How do you cover a patch of exposed hydrophobic side chains when lysines, arginines and acids crowd its edges? That is the problem posed by this largely helical site on a UrcA family protein from Poseidonibacter, and the candidate here is a 70-residue minibinder.

Target sequence: MLFILISTSLFASSSNTYKFKKLEEVKTELINKYEIRVEVARLDKFYKRVKVLNRTLHCFKNSRSKREITACKIDENKRIMQLIKKG

Starting binder: SAEEERKKLSPEERQRLDAFMEEVKKAKEKSPEALEKAAFKGLEEIDAVDDPESAAKMEKAFFAYVKELQ

Structure prediction before any mutation:
């Protein structure tokens, strides 16, 4: 328990604040990046990829912490492996 | 096809993709678990590409190659 709190404090510590982007800045960058990737995939008619990207995009939009952002990426990785294995 | 998608890439993008695919081919010979780890590593490197259109083209080619390997 204590070492989990220490890890959270490292992300929130004042000495590290200027080294780490704010949650809203991270969300804005990821949302913008993924909106472009979705549109490119849609134009390429890569609809299975569009579905995965849209799921991740919505996950980012609903995220309330950097930890939830990380969970979105982990979920995306699982969906990508399903796409690769199934074709 | 994977080769059609590869030809759409720049020479630099192609070289990077070929390096990723070499690692994936090696991993396939080891185990399904190794293949999964190599594919994730390659995709993470593609996700780091700043240009979203370049990343999308590389990713599409990468998926096509991995699918053909299976």
């Amino acid at each position: 328990m204590l070492f989990i709190l220490i890890s959270t404090s490292l992300f929130a510590s004042s000495s590290n604040t200027y080294k780490f982007k704010k949650l809203e800045e991270v969300k804005t960058e990821l949302i913008n990046k993924y909106e472009i990737r979705v549109e490119v995939a849609r134009l390429d008619k890569f609809y299975k990829r569009v579905k995965v990207l849209n799921r991740t995009l919505h996950c980012f939009k609903n995220s309330r912490s950097k930890r939830e952002i990380t969970a979105c990426k982990i979920d995306e990785n699982k969906r990508i492996m399903q796409l690769i294995k199934k074709g | 096809s994977a080769e059609e998608e590869r030809k759409k890439l720049s020479p630099e993008e192609r070289q990077r993709l070929d390096a990723f695919m070499e690692e994936v081919k090696k991993a396939k010979e080891k185990s399904p678990e190794a293949l999964e780890k190599a594919a994730f590593k390659g995709l993470e490197e593609i996700d780091a590409v700043d240009d979203p259109e370049s990343a999308a083209k590389m990713e599409k080619a990468f998926f096509a190659y991995v699918k053909e390997l299976q």

All the structures and outcomes below are computed rather than measured, so real binding may differ.

The binder starts out making contact through helices 3 and 4. Helix 3 lies against the target's Asn77, Ile80 and Met81 and reaches its Lys33 and Arg37, while helix 4 runs from the target's Ile36 and Val40 past Phe46 to Ile84. Each round makes substitutions in the best design so far, which I'll call the incumbent.

Round 1 tries F63S, V66D and Q70L, and predicted binding strength is lower than for the starting design. Binder Phe63 normally rests on the target's Phe46, Ile80 and Ile84, with binder Val66 also on Ile84. The variant cannot be placed reliably, so its contacts are unknown, but a hydroxyl and a carboxylate are plausibly poor cover for that greasy surface. The starting design stays.

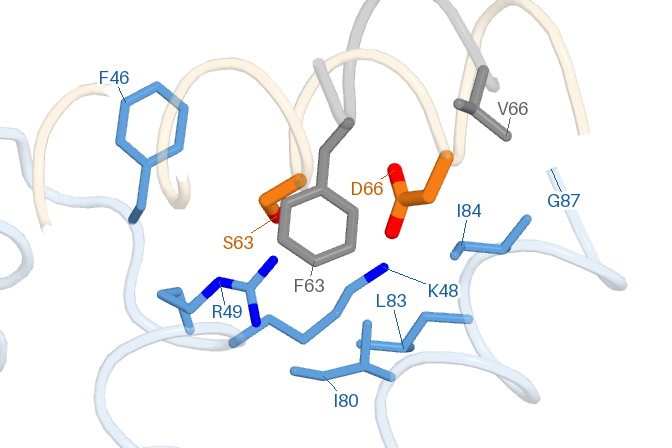
F63S and V66D, with old side chains in gray and new ones in orange, beside target residues in blue that include Phe46, Ile80 and Ile84. The close-ups each come from a single predicted structure, whose polar contacts are dashed; only those that persist from model to model count as bonds in the text.

Round 2 introduces V49I, A56H and F63I, and the computed verdict is a large improvement in binding. Where binder Ala56 only grazes target Val40, His56 lies against the target's Val40, Ala41, Asp44 and Phe46 and hydrogen bonds to Asp44. Binder Ile63 holds on to target Ile80, and binder Ile49 just brushes target Arg37. Histidine filling a partly polar gap looks the likeliest explanation, although nothing separates its share from the others. All three carry forward.

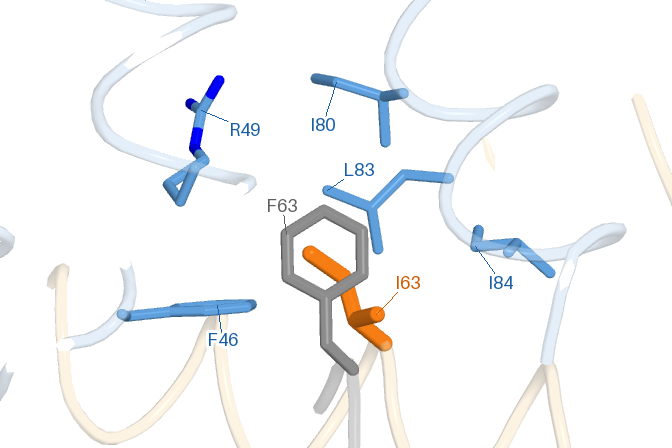
F63I among the target's Phe46, Arg49, Ile80, Leu83 and Ile84.

In round 3, E36K, F40I and D47P are predicted to compromise affinity. Binder positions 36 and 40 keep their partners. Binder Asp47, however, has backbone hydrogen bonds with the target's Lys33 and Arg37 and salt bridges to those and to Lys73, whereas proline merely leans on Arg37. I suspect that lost network, along with proline's poor fit in a helix, though the three changes are confounded. The set is dropped.

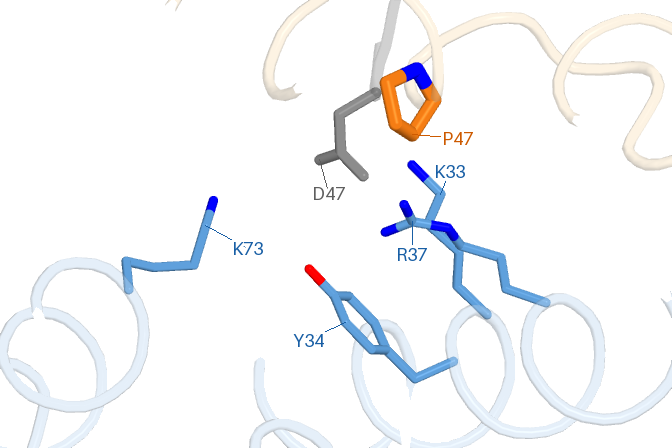
D47P beside the target's Lys33, Tyr34, Arg37 and Lys73.

Round 4 makes D47N alone, and this mutant is expected to bind more avidly than the incumbent. The amide gives up the salt bridges, keeps the backbone hydrogen bonds and adds hydrogen bonds to the target's Tyr34 and Arg37. Elsewhere, binder Glu36 gains a salt bridge to target Lys85. A neutral group that both donates and accepts hydrogen bonds may suit this corner, where target Glu76 sits among the basic residues. Asn47 joins the incumbent.

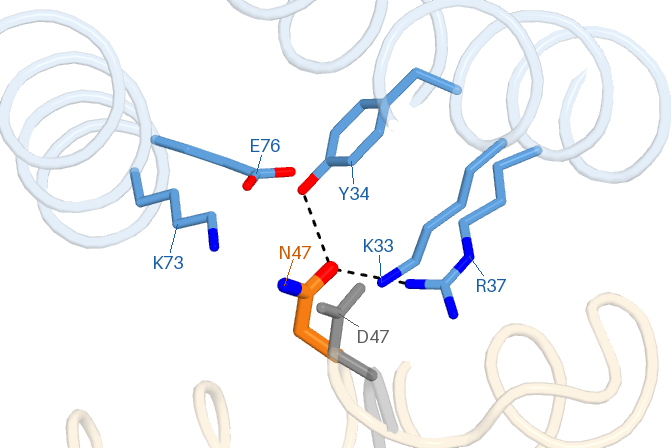
D47N with the target's Lys33, Tyr34, Arg37, Lys73 and Glu76.

Round 5 brings E36Y, L43F and K60F; as modelled, the binder now binds far less readily. Binder Phe43 reaches past target Ile80 to Met81 and Ile84, but the other two aromatics erase the salt bridges to the target's Lys85 and Asp44. Binder Asn47 also loses its bond to target Tyr34. The extra hydrophobic contact apparently cannot pay for the disturbed polar pairings, and none of this is kept.

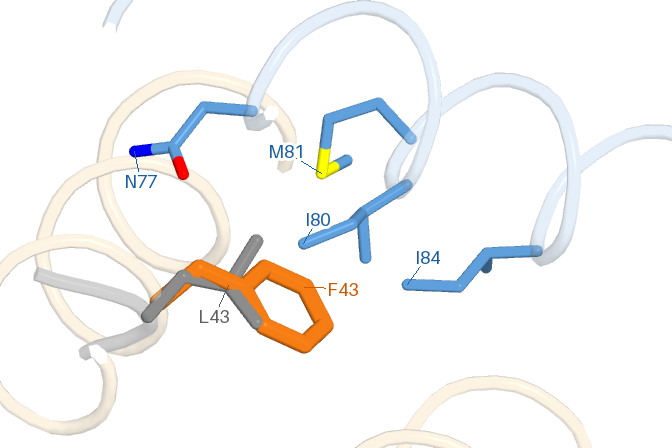
L43F facing the target's Asn77, Ile80, Met81 and Ile84.

For round 6, the prediction places F40M level with the incumbent. On binder helix 3, methionine covers the target's Asn77 and Met81 as phenylalanine does, giving up only Lys78. That suggests the ring itself is dispensable, but with nothing gained, Phe40 stays.

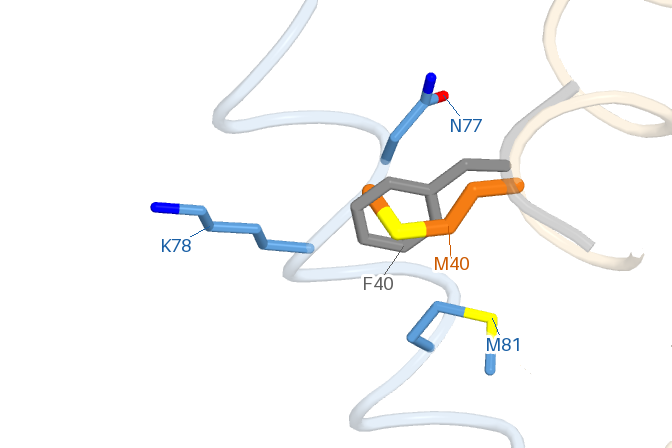
F40M against the target's Asn77, Lys78 and Met81.

Round 7 combines F40K, N47D and K60A, and computed binding strength is far lower than the incumbent's. Binder Lys40 retains only target Met81, and binder Ala60 still touches target Phe46 but cannot pair with Asp44. Binder Asp47 undoes the gain of round 4 and puts a negative charge near target Glu76. Each could contribute, and all are discarded.

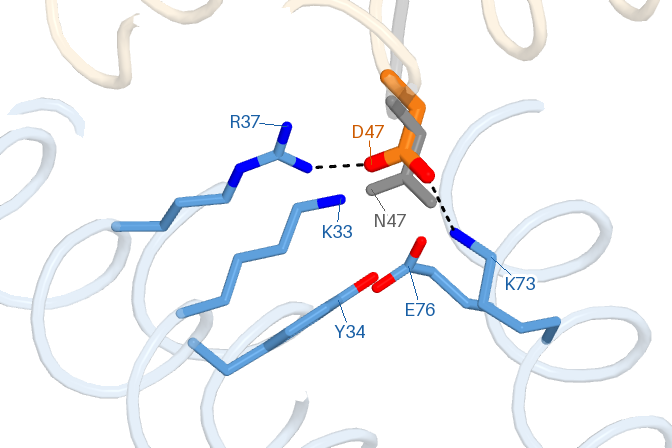
N47D near the target's Lys33, Tyr34, Arg37, Lys73 and Glu76.

If R6Y is introduced, as in round 8, the expected verdict for binding is no change. This position is on binder helix 1, and neither arginine nor tyrosine makes lasting contact with the target from there. Arg6 remains.

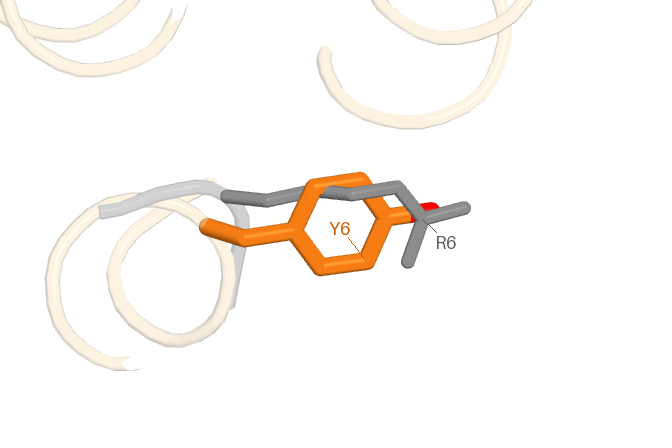
R6Y on the binder, with no target residue near enough to draw.

In round 9, the I63V substitution severely compromises predicted affinity. In the current incumbent, binder Ile63 spans the target's Phe46, Ile80 and Ile84, while valine reaches only Ile84. Binder Phe40 also slips off target Met81, and binder Lys67 off target Leu83. Both side chains are hydrophobic and beta-branched and differ by a single carbon, so reach appears to be what matters. Ile63 stays.

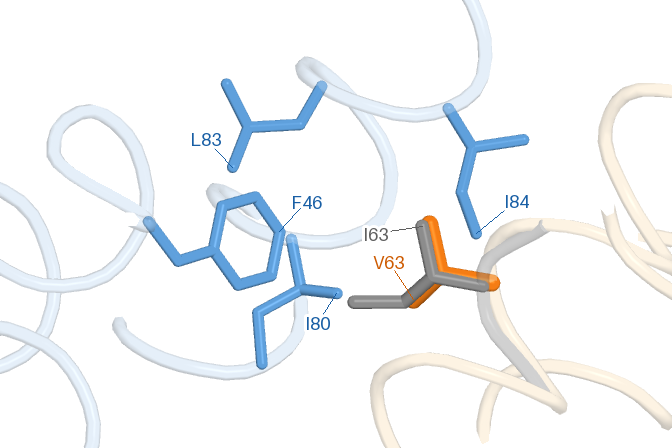
I63V amid the target's Phe46, Ile80, Leu83 and Ile84.

Round 10's mutant, carrying F20L, M58I and Y65L, is predicted to bind more avidly than the incumbent. Position 20 is on binder helix 2 and the others are on helix 4, and none has a persistent target contact before or after. The contacts do not explain this gain; altered packing within the binder is only a guess. All three are adopted.

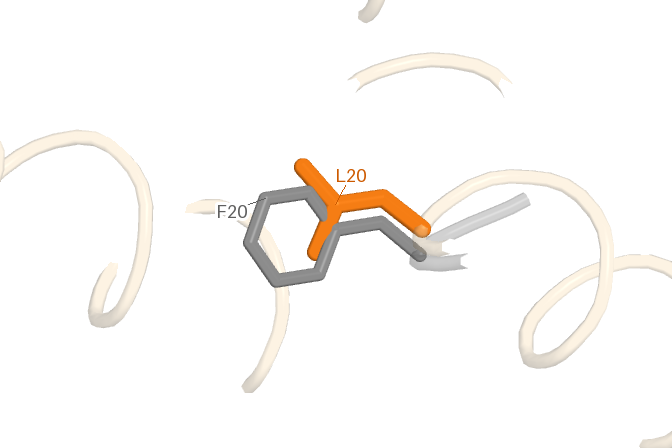
F20L in the binder, too far from the target for any of its residues to appear.

Round 11 installs A39L; the modelled binder binds as before. Alanine and leucine at this helix 3 position both touch target Met81, and with leucine present, binder Glu36 loses its own contact with that methionine. It looks like an even trade, and Ala39 is retained.

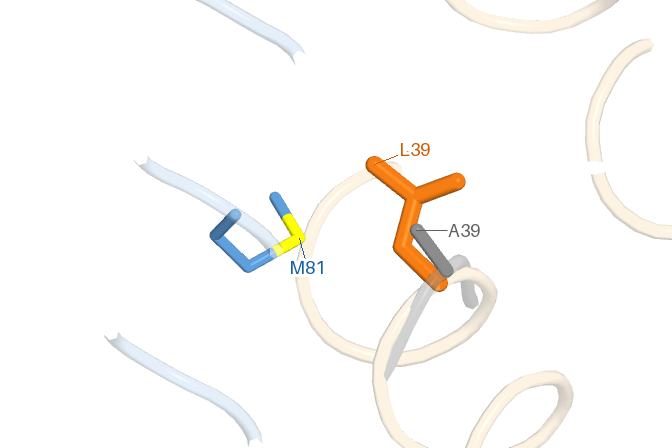
A39L next to the target's Met81.

In round 12, the calculation places E36K, N47K and H56K far below the incumbent. They remove binder Glu36, which pairs with target Lys85, binder Asn47, which bonds to target Lys33 and Tyr34, and binder His56, which nestles by target Asp44. No dependable bound arrangement emerges, so there are no new contacts to read. Repulsion from the target's lysines is a reasonable suspicion, as is the loss of histidine's fit. The incumbent stands.

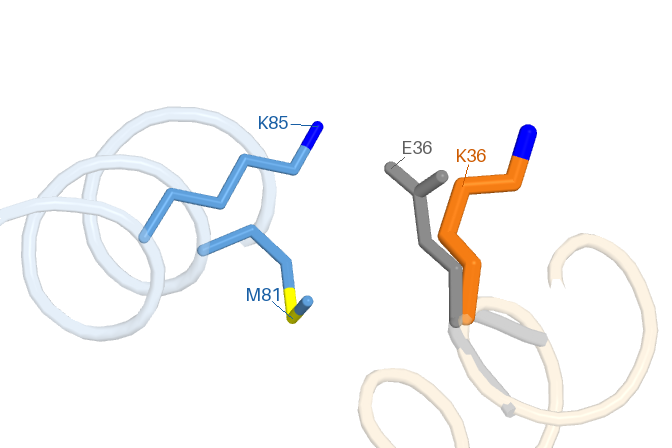
E36K near the target's Met81 and Lys85, with the variant overlaid on the earlier design's pose.

Round 13 tests E36Q, F40T and I46W, and binding strength is predicted to be far lower than the incumbent's. Binder Gln36 lacks the salt bridge to target Lys85, and the short Thr40 no longer reaches target Met81. Binder Trp46 gains a backbone hydrogen bond with target Arg37, but its neighbour Asn47 loses target Tyr34. Helix 3 seems to lose more than it gains, though no single substitution can be blamed. The set is rejected.

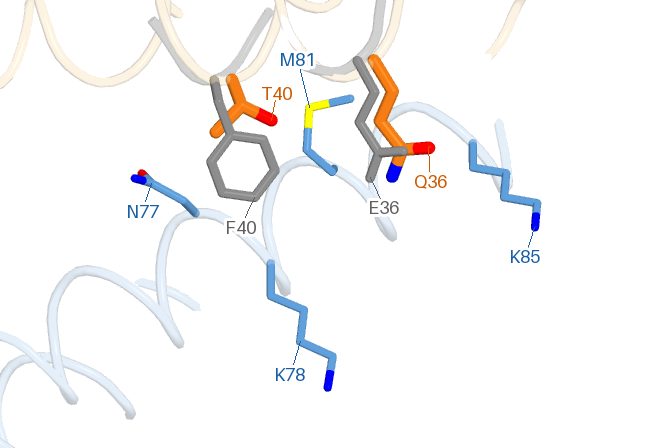
F40T and E36Q opposite the target's Asn77, Lys78, Met81 and Lys85.

With I49V, E59W and K67F in round 14, the computed verdict for binding is essentially no change. Binder Val49, in a loop, keeps the backbone bond with target Arg37. Binder Trp59 trades a salt bridge to target Arg49 for packing across Phe46, Arg49 and Ile80, while binder Ile63 loses Ile80. Binder Phe67 stays on the target's Ile84 and Gly87 without lysine's hydrogen bond to the Lys86 backbone. Gains and losses may cancel, and the incumbent is unchanged.

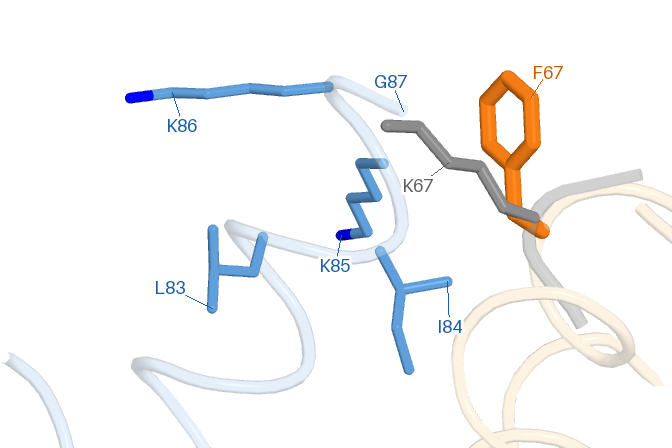
K67F alongside the target's Leu83, Ile84, Lys85, Lys86 and Gly87.

Round 15's substitution, A55D, is expected to reduce affinity. Binder Ala55, on helix 4, hardly reaches target Arg37. Aspartate forms a salt bridge with it, but the backbone hydrogen bond between that arginine and binder Ile49 disappears. The new charge may be drawing an already engaged residue out of a more useful arrangement. Ala55 stays.

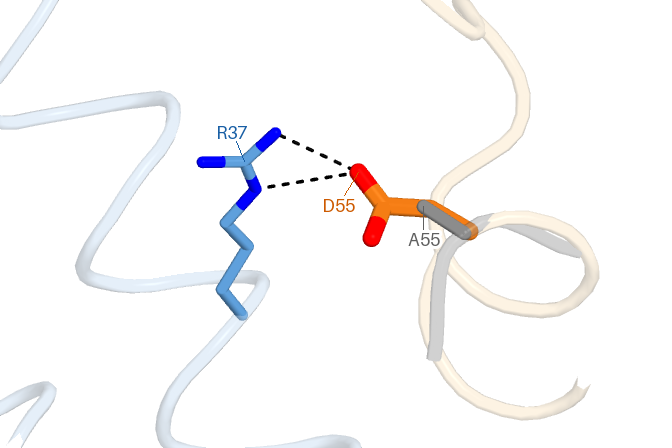
A55D beside the target's Arg37.

The round 16 mutant, with P11E, E23K and A39L, should by prediction bind much as the incumbent does. The first two sit on binder helix 2 and have no regular partner on the target. Binder Leu39 again touches target Met81 while binder Glu36 lets go of it, consistent with round 11. None is carried forward.

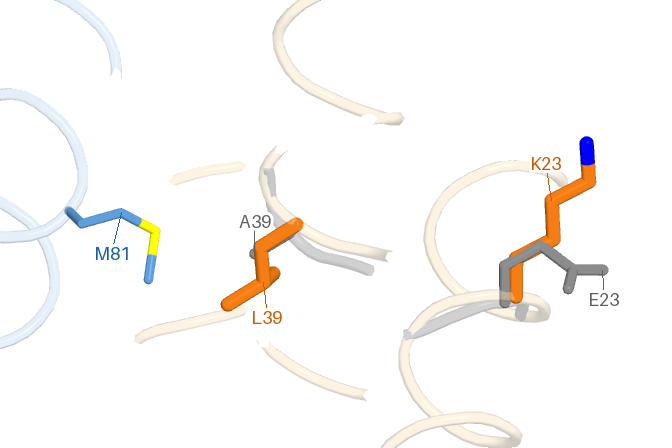
A39L and E23K, shown with the target's Met81.

Round 17 makes L43D, E44P and E59L; the binder is now predicted to bind far less readily. Binder Leu43 rests on the target's Asn77 and Ile80, and aspartate brings a charge to that spot, close to target Glu76. Binder Pro44 touches target Asn77 but may distort helix 3, and binder Leu59 forfeits the salt bridge to target Arg49. Binder Asn47 also loses bonds to the target's Lys33 and Tyr34. Any of these could matter, and the incumbent is kept.

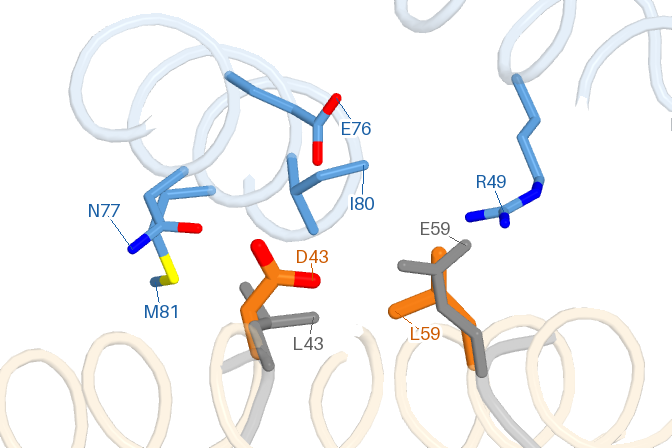
L43D and E59L with the target's Arg49, Glu76, Asn77, Ile80 and Met81.

The best design overall is therefore the one from round 10, carrying F20L, D47N, V49I, A56H, M58I, F63I and Y65L. It is predicted to bind far better than the start, and its interface is modelled with confidence.

Final binder: SAEEERKKLSPEERQRLDALMEEVKKAKEKSPEALEKAAFKGLEEINAIDDPESAHKIEKAFIALVKELQ

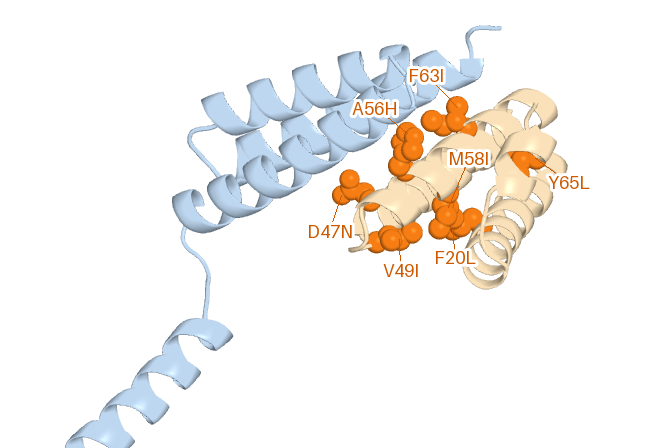
The final complex, with the target in pale blue, the binder in pale orange and the side chains that differ from the start as orange spheres.

So what does this target want? On binder helix 4, the predictions favor a hydrophobic residue at position 63 long enough to span the target's Phe46, Ile80 and Ile84; isoleucine serves and valine falls short. They also favor the combination that puts histidine at 56, against the target's Val40, Asp44 and Phe46, although that residue is never tested alone. On helix 3, they prefer neutral asparagine to aspartate at 47, facing the target's Lys33, Tyr34 and Arg37, and accept either phenylalanine or methionine at 40, over target Met81.

With less certainty, since the evidence comes from combined substitutions, they favor keeping binder Leu43 on target Ile80, and binder Glu36 and Lys60 paired with the target's Lys85 and Asp44 respectively. The binder's Leu20, Ile58 and Leu65 help as a group without contacting the target, while its positions 39, 59 and 67 can take larger side chains for no evident gain.

The designs they disfavor put polar or charged residues on the hydrophobic patch, prolines in helix 3, lysines opposite the target's lysines, or an acid at binder position 55. An added salt bridge is no guarantee of better predicted binding here, so check what the target residue is already doing before offering it a new partner.